Engineer: The target is a DUF3990 domain-containing protein from Bacteroidales, possibly a single domain of it: MILYHGTNVDFSEVDLKKSKQNKDFGQGFYLSREYAQAMDMAKTKVEQMETGVPVVLSYEVDDELMNELKVLRFDDYSEDWAKFILLNRNNDTCFPAHDYDVVIGPIADDRVGVQLWKYETRTIDLPTLVHNLRHMKGITFQYYFGTERAIKLLKRI

The starting design is a 67-residue minibinder: DEFDSRRRAYVESLAEQFEEPIREASERFRDDDGEDDEENEERIREAVEDFMEYMYDWWDNRVGDEQ

The two are predicted to dock like this:
């Protein structure tokens, strides 16, 4: 399959230590199946960093080799997905909250963030959170590559 | 700078959407001892500020990586 990464700098090597600790699936390299989604991320990154230009990097990965790693897959918003997102985003340690090589699942964008805030402030419960998320439009997916052996499967094209 | 201004304007727009629900909840759970209007308004202001900080953090974490 082909995966895309939107950024503000063309780089030759992936460096997992350049990722923040408190991301949706943890510190790692995040990619998209959708070129347009990666381009939107690149534009936002240029706006945030105030340097560089929008760049979309393309990678090829062998599905069979990827599936031989430790892979976690969420096909939709779910209670397990919500707990996993919050586990990683609330991880105050310098250690990973999990040991998966690859995680595939919904992106927690700002609209999702509002619902998660309602859940964390006890305005809604977990079943209500999932119900609300599943009635939103525009679910988008991300591929997380969190380990060196996972990164070695990404071939720049 | 223009980037911070756009981020602030976006988050403030979200906070305005949630001010009324926060206010309604605050009034519903007001103490029976007659918490005065100033105390209730301060609680609402603090809750809106906490929401804004939460969403600032959410936005930064989406695209804030060096790569």
């Amino acid at each position: 399959m082909i995966l895309y990464h939107g950024t503000n700098v063309d780089f030759s090597e992936v460096d997992l230590k350049k990722s923040k600790q408190n991301k949706d699936f943890g510190q790692g390299f995040y990619l998209s199946r959708e070129y347009a989604q990666a381009m939107d991320m690149a534009k936002t990154k240029v706006e945030q960093m105030e340097t560089g230009v929008p760049v979309v990097l393309s990678y090829e990965v062998d599905d069979e080799l990827m599936n031989e790693l430790k892979v976690l897959r969420f096909d939709d918003y779910s209670e397990d997905w919500a707990k996993f997102i919050l586990l990683n985003r609330n991880n105050d340690t310098c250690f990973p909250a999990h040991d998966y090589d690859v995680v595939i699942g919904p992106i927690a964008d700002d609209r999702v963030g509002v619902q998660l805030w309602k859940y964390e402030t006890r305005t809604i419960d977990l079943p209500t959170l999932v119900h609300n998320l599943r009635h939103m439009k525009g679910i988008t997916f991300q591929y997380y590559f969190g380990t060196e052996r996972a990164i070695k499967l990404l071939k720049r094209i | 700078d223009e980037f911070d201004s756009r981020r602030r304007a976006y988050v403030e727009s979200l906070a305005e959407q949630f001010e009324e629900p926060i206010r309604e909840a605050s009034e519903r759970f007001r103490d029976d001892d007659g918490e005065d209007d100033e105390e209730n308004e301060e609680r609402i202001r603090e809750a809106v500020e906490d929401f804004m900080e939460y969403m600032y953090d959410w936005w930064d974490n989406r695209v804030g990586d060096e790569q």

How does it sit?

Analyst: Every structure and effect here is a prediction, with no binding measurements involved. Binder F18 and I22 in helix 1, with F51, Y54, M55 and W58 in helix 2, cover the target helix around G113, V114 and W117. Binder R62 and V63 lie against target M41, and the tail reaches target D15, K18 and K23.

Engineer: What does G64->W do?

Analyst: It is predicted to be tolerated, but is not kept. The tail glycine grazes target K20 and Q48, and tryptophan finds no lasting partner.

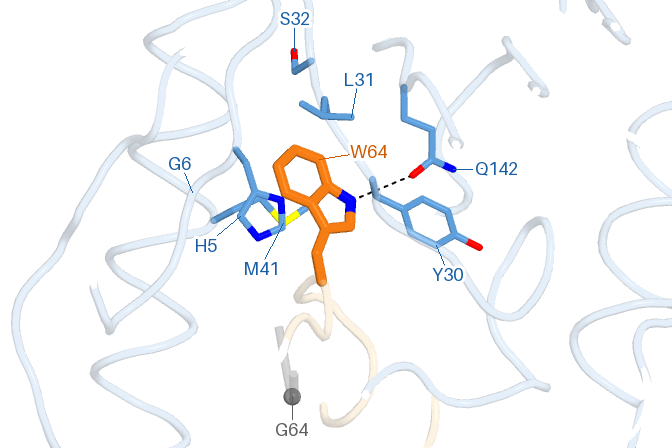
G64->W near target H5, Y30 and M41, with the old residue gray, the new orange and target residues blue. In every panel, a dashed line is a polar contact in that particular model; the discussion ignores those that don't recur across predictions.

Engineer: And I22->L + F51->Y + M55->P?

Analyst: A predicted loss. The original residues cover target G113, V114 and W117, and the mutant has no reliable placement. Proline may disrupt helix 2, though its effect is not isolated.

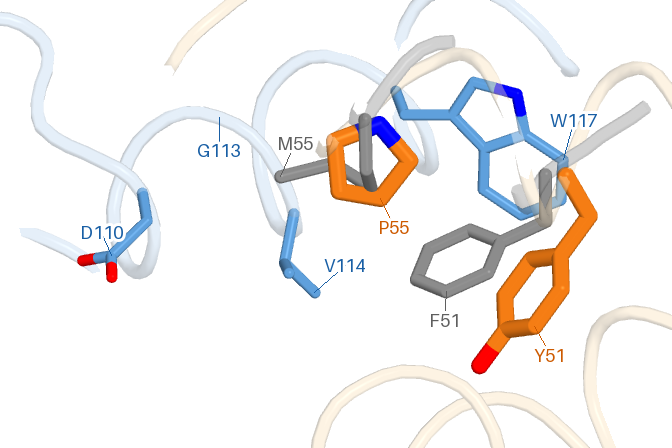
M55->P and F51->Y with target D110, G113, V114 and W117.

Engineer: What about F3->S + M55->L + W58->P + D60->T?

Analyst: This mutant is predicted to bind worse, with its position unresolved. Binder W58 normally lies against target R89 and L116 and hydrogen-bonds to the backbone of target A108 and D109. Losing that ring is one plausible cause.

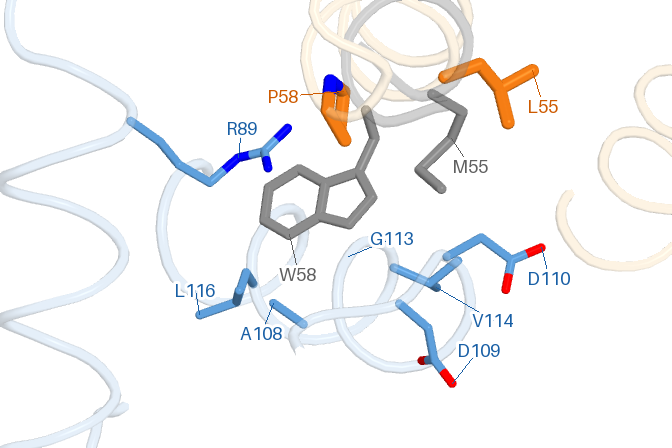
W58->P and M55->L with target R89, A108, D109 and L116.

Engineer: R62->E + G64->A + Q67->R?

Analyst: The predicted effect is negative, and no clear pose emerges. Binder Q67 nestles against target F11 and V14, hydrogen-bonding to nearby backbone. Arginine may fit poorly there, or the charge reversal beside target M41 may hurt.

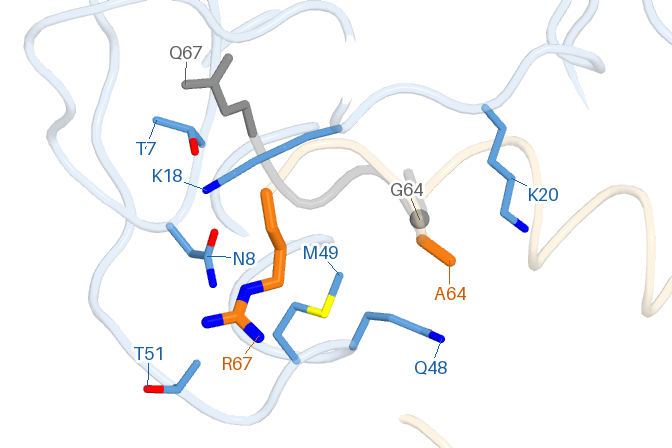
Q67->R and G64->A with target T7, K18, K20 and Q48.

Engineer: How does F3->Y + V11->A + D33->T + W58->E fare?

Analyst: It is computed to be unfavorable, with uncertain docking. Binder V11 and D33 have no steady target partners. Suspicion falls on replacing W58 with an acid beside target D109 and D110.

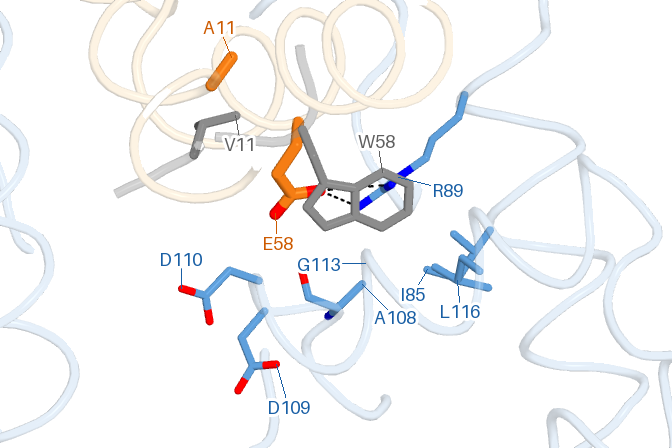
W58->E and V11->A with target R89, D109 and D110.

Engineer: And F51->S + M55->R + Q67->H?

Analyst: That is predicted to be damaging. Binder F51 and M55 give target V114 and W117 a nonpolar cover, which serine and arginine probably cannot supply. Without a dependable pose, the tail change's role is unknown.

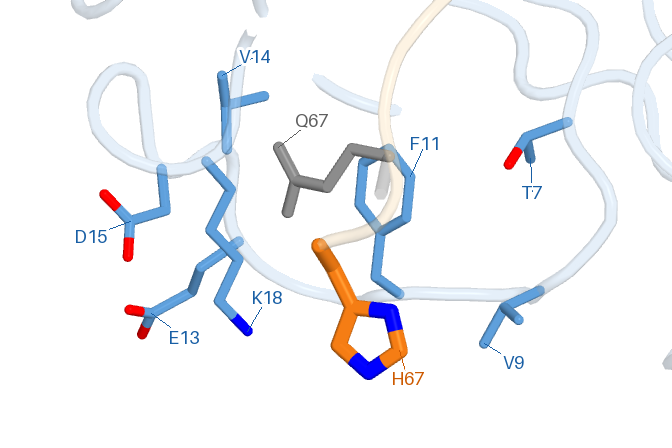
Q67->H with target F11, V14, D15 and K18.

Engineer: What of F3->R + Y10->H + D60->Y + E66->D?

Analyst: The predicted effect is neutral, so the working design stays. Binder position 3 leaves target E47 and Q48, and position 10 loses its hydrogen bond to target D110. Meanwhile binder Y60 meets target K20, and D66 trades target K18 for F29. These contacts appear exchangeable.

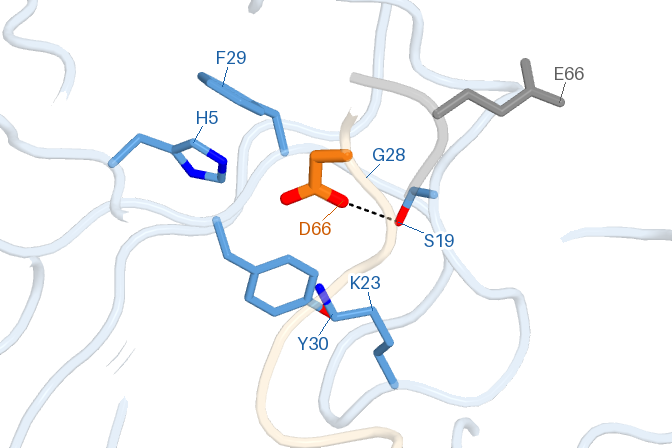
E66->D with target S19, K23 and F29.

Engineer: What does E2->R do?

Analyst: It is predicted to be advantageous and enters the working design. Neither residue at this loop position holds onto the target, and binder V63 loses target Q48, so contacts do not explain the gain. Reducing the binder's negative charge might help.

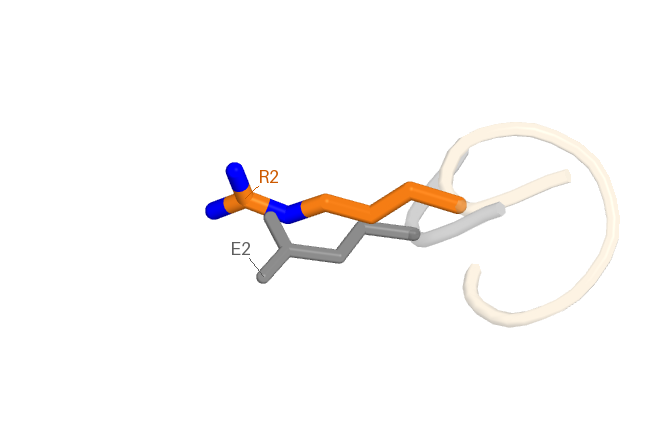
E2->R, with no target residue near enough to draw.

Engineer: And A47->L + Y54->H + R62->K + E66->K?

Analyst: A predicted loss, leaving no trustworthy pose. Binder Y54 rests on target W117 and hydrogen-bonds to target E120. The shorter histidine may serve less well, but the other changes could contribute.

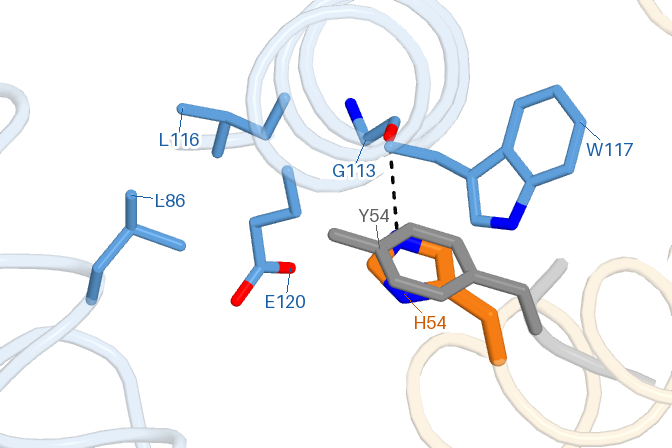
Y54->H with target L116, W117 and E120.

Engineer: D1->H + D60->N + D65->W + E66->D?

Analyst: This is computed to be unfavorable, and its placement is unclear. In the working design, binder D65 lies against target K20. A bulky tryptophan may suit that lysine-rich loop less than an acid does.

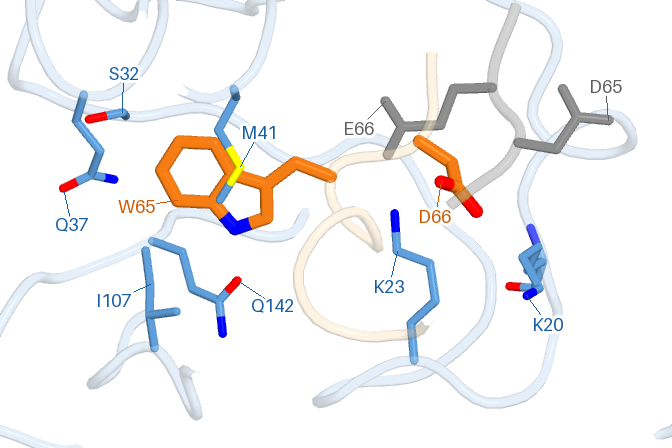
D65->W and E66->D with target K20, K23 and M41.

Engineer: How about Y10->H + Y54->V + G64->W?

Analyst: It is predicted to bind worse, with no settled pose. The changes at 10 and 64 appear in tolerated mutants, which points toward Y54->V. Valine lacks a ring to cover target W117 and is less suited to helices.

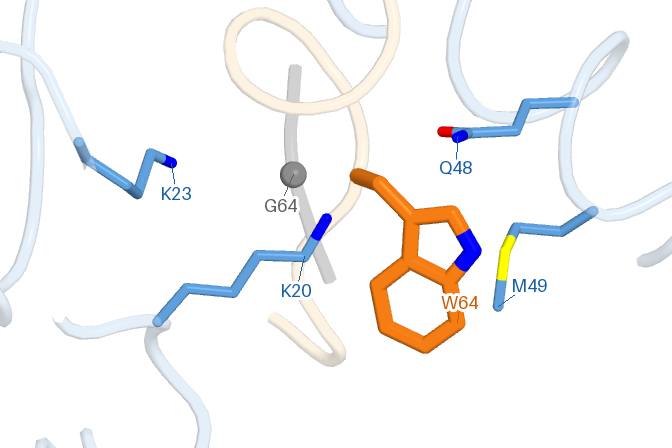
G64->W with target K20, K23, Q48 and M49.

Engineer: And Y54->F alone?

Analyst: The predicted effect is negative. Only the hydroxyl that bonds to target E120 is removed, yet the pose becomes uncertain. That bond seems to matter, at least in this working design.

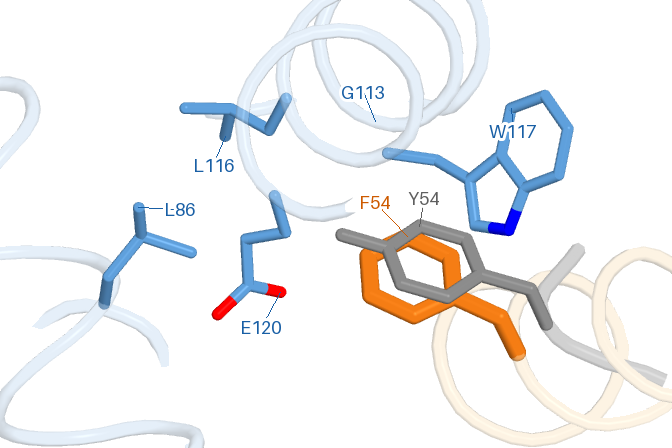
Y54->F with target L116, W117 and E120.

Engineer: What about Y54->F + N61->I + R62->Y + V63->N?

Analyst: Also a predicted loss, without a reliable pose. Y54->F could suffice. In addition, isoleucine lacks the amide of binder N61, a hydrogen-bond partner of target K20, and position 63 turns polar beside target M41 and T44.

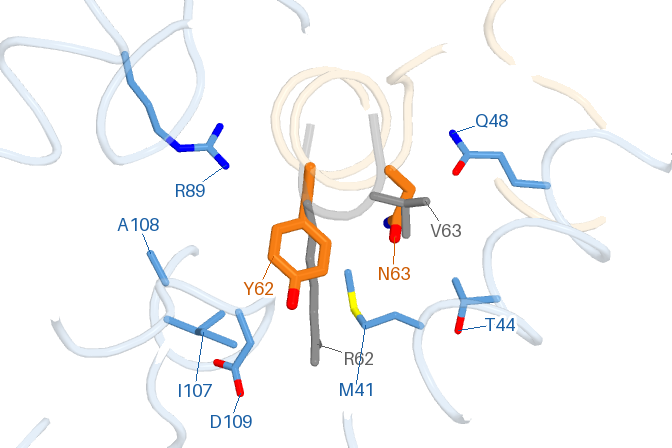
V63->N and R62->Y with target M41, T44, I107 and D109.

Engineer: Y10->F + F51->L + D60->R + R62->N?

Analyst: That is predicted to be damaging. It removes a hydroxyl near target D110, a ring against target V114 and W117, and a positive charge beside target D109. The mutant cannot be placed confidently, and no single cause stands out.

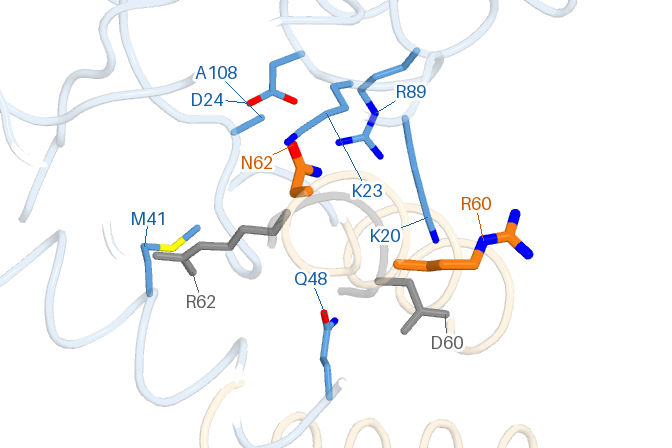
R62->N and D60->R with target K20, M41 and Q48.

Engineer: And F18->Y + P21->A + M55->F + V63->F?

Analyst: A large predicted gain, making this the working design. The pose shifts, moving binder Y10 from target D110 to Q48, while Y18 stays on target V114. Binder F55 covers target G113 and V114, and F63 adds target Q48 to valine's M41 and T44. The rings may fill space better, especially over glycine, and removing proline may steady helix 1. No change can be credited separately.

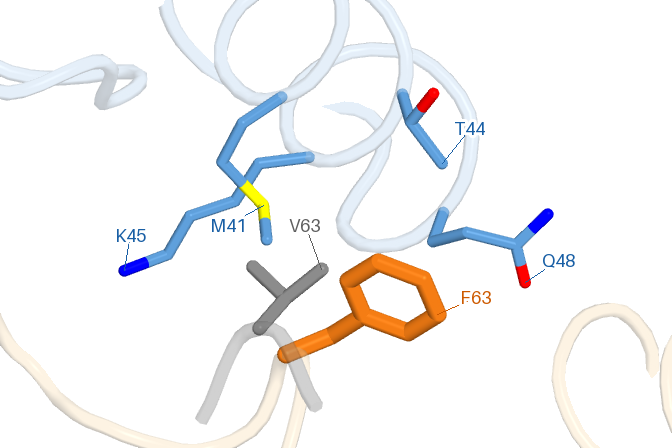
V63->F with target M41, T44, K45 and Q48.

Engineer: What of Y18->P + Y54->F + G64->D?

Analyst: It is predicted to bind far worse, despite new salt bridges from binder D64 to target K20 and K23. Position 54 loses its bond to target E120, position 18 leaves target V114, and binder I22 and A25 come off target W117. Proline plausibly distorts helix 1.

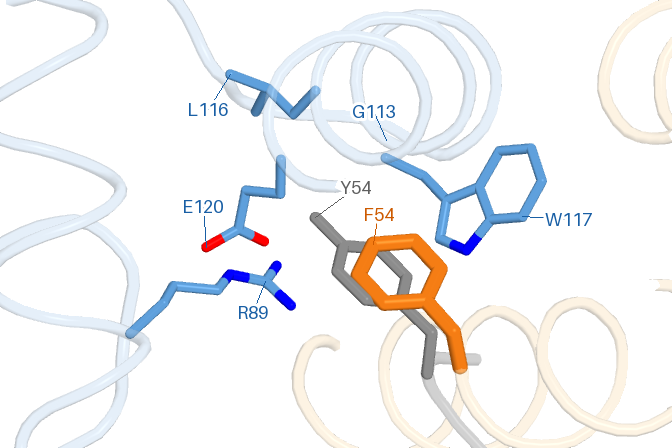
Y54->F with target G113, W117 and E120.

Engineer: A25->V + D50->M + R62->Y?

Analyst: This is computed to be favorable and is carried forward. Where alanine meets only target W117, V25 also reaches target K118, T121 and T123. Binder Y62 keeps target M41 and adds I107 and D109, while binder Y18 gains a hydrogen bond to target D110. The wider packing may outweigh the hydrogen bond lost between binder D50 and target W117.

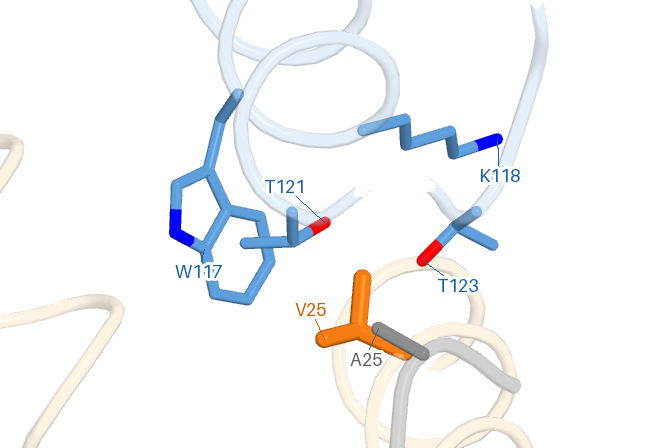
A25->V with target W117, K118, T121 and T123.

Engineer: And I22->T + E24->K + Y54->W + Q67->L?

Analyst: A large predicted loss, with no convincing pose. Binder E24 forms a salt bridge with target K118, which lysine would probably repel. The changes at 22 and 54 alter the packing around target W117, and leucine lacks glutamine's amide for bonding to target backbone. Any could contribute.

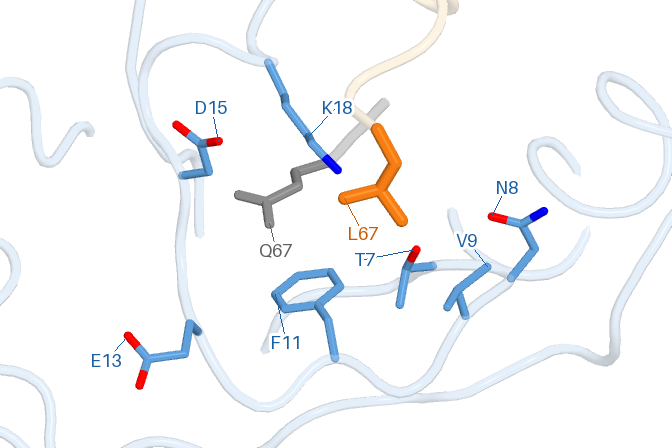
Q67->L with target F11, E13, D15 and K18.

Engineer: How about E19->S + R28->H + Y54->F?

Analyst: It is predicted to be tolerated and is not adopted. Position 19 stays off the interface, and binder H28 preserves arginine's bond to the backbone of target R122. Binder F54 loses target E120 but touches target G113, L116 and W117. The broader interface, or the accompanying changes, may make the hydroxyl dispensable here.

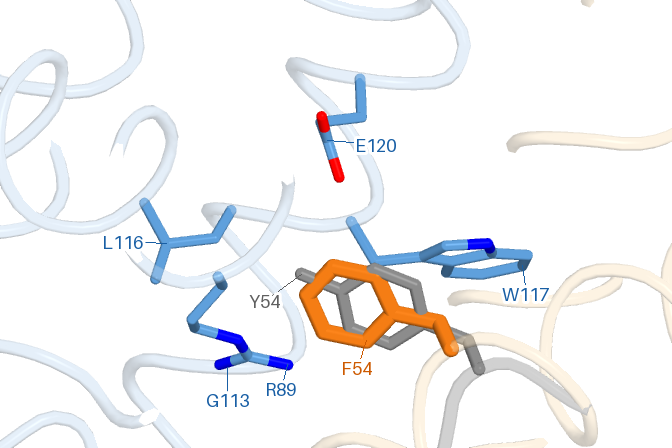
Y54->F with target G113, L116, W117 and E120.

Engineer: Which design comes out best overall?

Analyst: The one carrying E2->R + F18->Y + P21->A + A25->V + D50->M + M55->F + R62->Y + V63->F. It is predicted to bind far better than the start, with a confidently modelled interface.

Its sequence is: DRFDSRRRAYVESLAEQYEEAIREVSERFRDDDGEDDEENEERIREAVEMFMEYFYDWWDNYFGDEQ

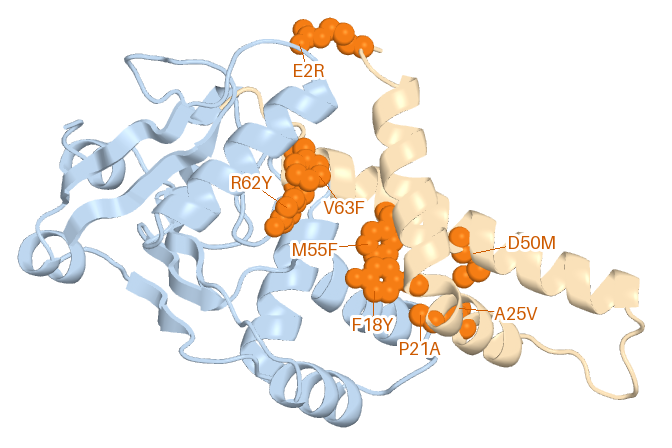
The final complex, with the target pale blue, the binder pale orange and side chains that differ from the start as orange spheres.

Engineer: What does this target want from a binder?

Analyst: The predictions favor a broad nonpolar cover over target G113, V114 and W117: aliphatic residues at binder 22 and 25, aromatic ones at 18, 51, 54 and 55, and W58 alongside at target D109 and D110. Tyrosine is the safer choice at 54. They also favor rings at binder 62 and 63 against target M41, and arginine at 2 for reasons the contacts leave open.

Around that core, they favor keeping acids at binder 24 and 65 facing target K118 and K23, and glutamine at 67 against target backbone. Mutants that put proline into a helix, or small polar or charged residues into the nonpolar face, are predicted to bind worse. Most of these preferences are inferred from grouped changes, so the overall pattern is firmer than any single assignment.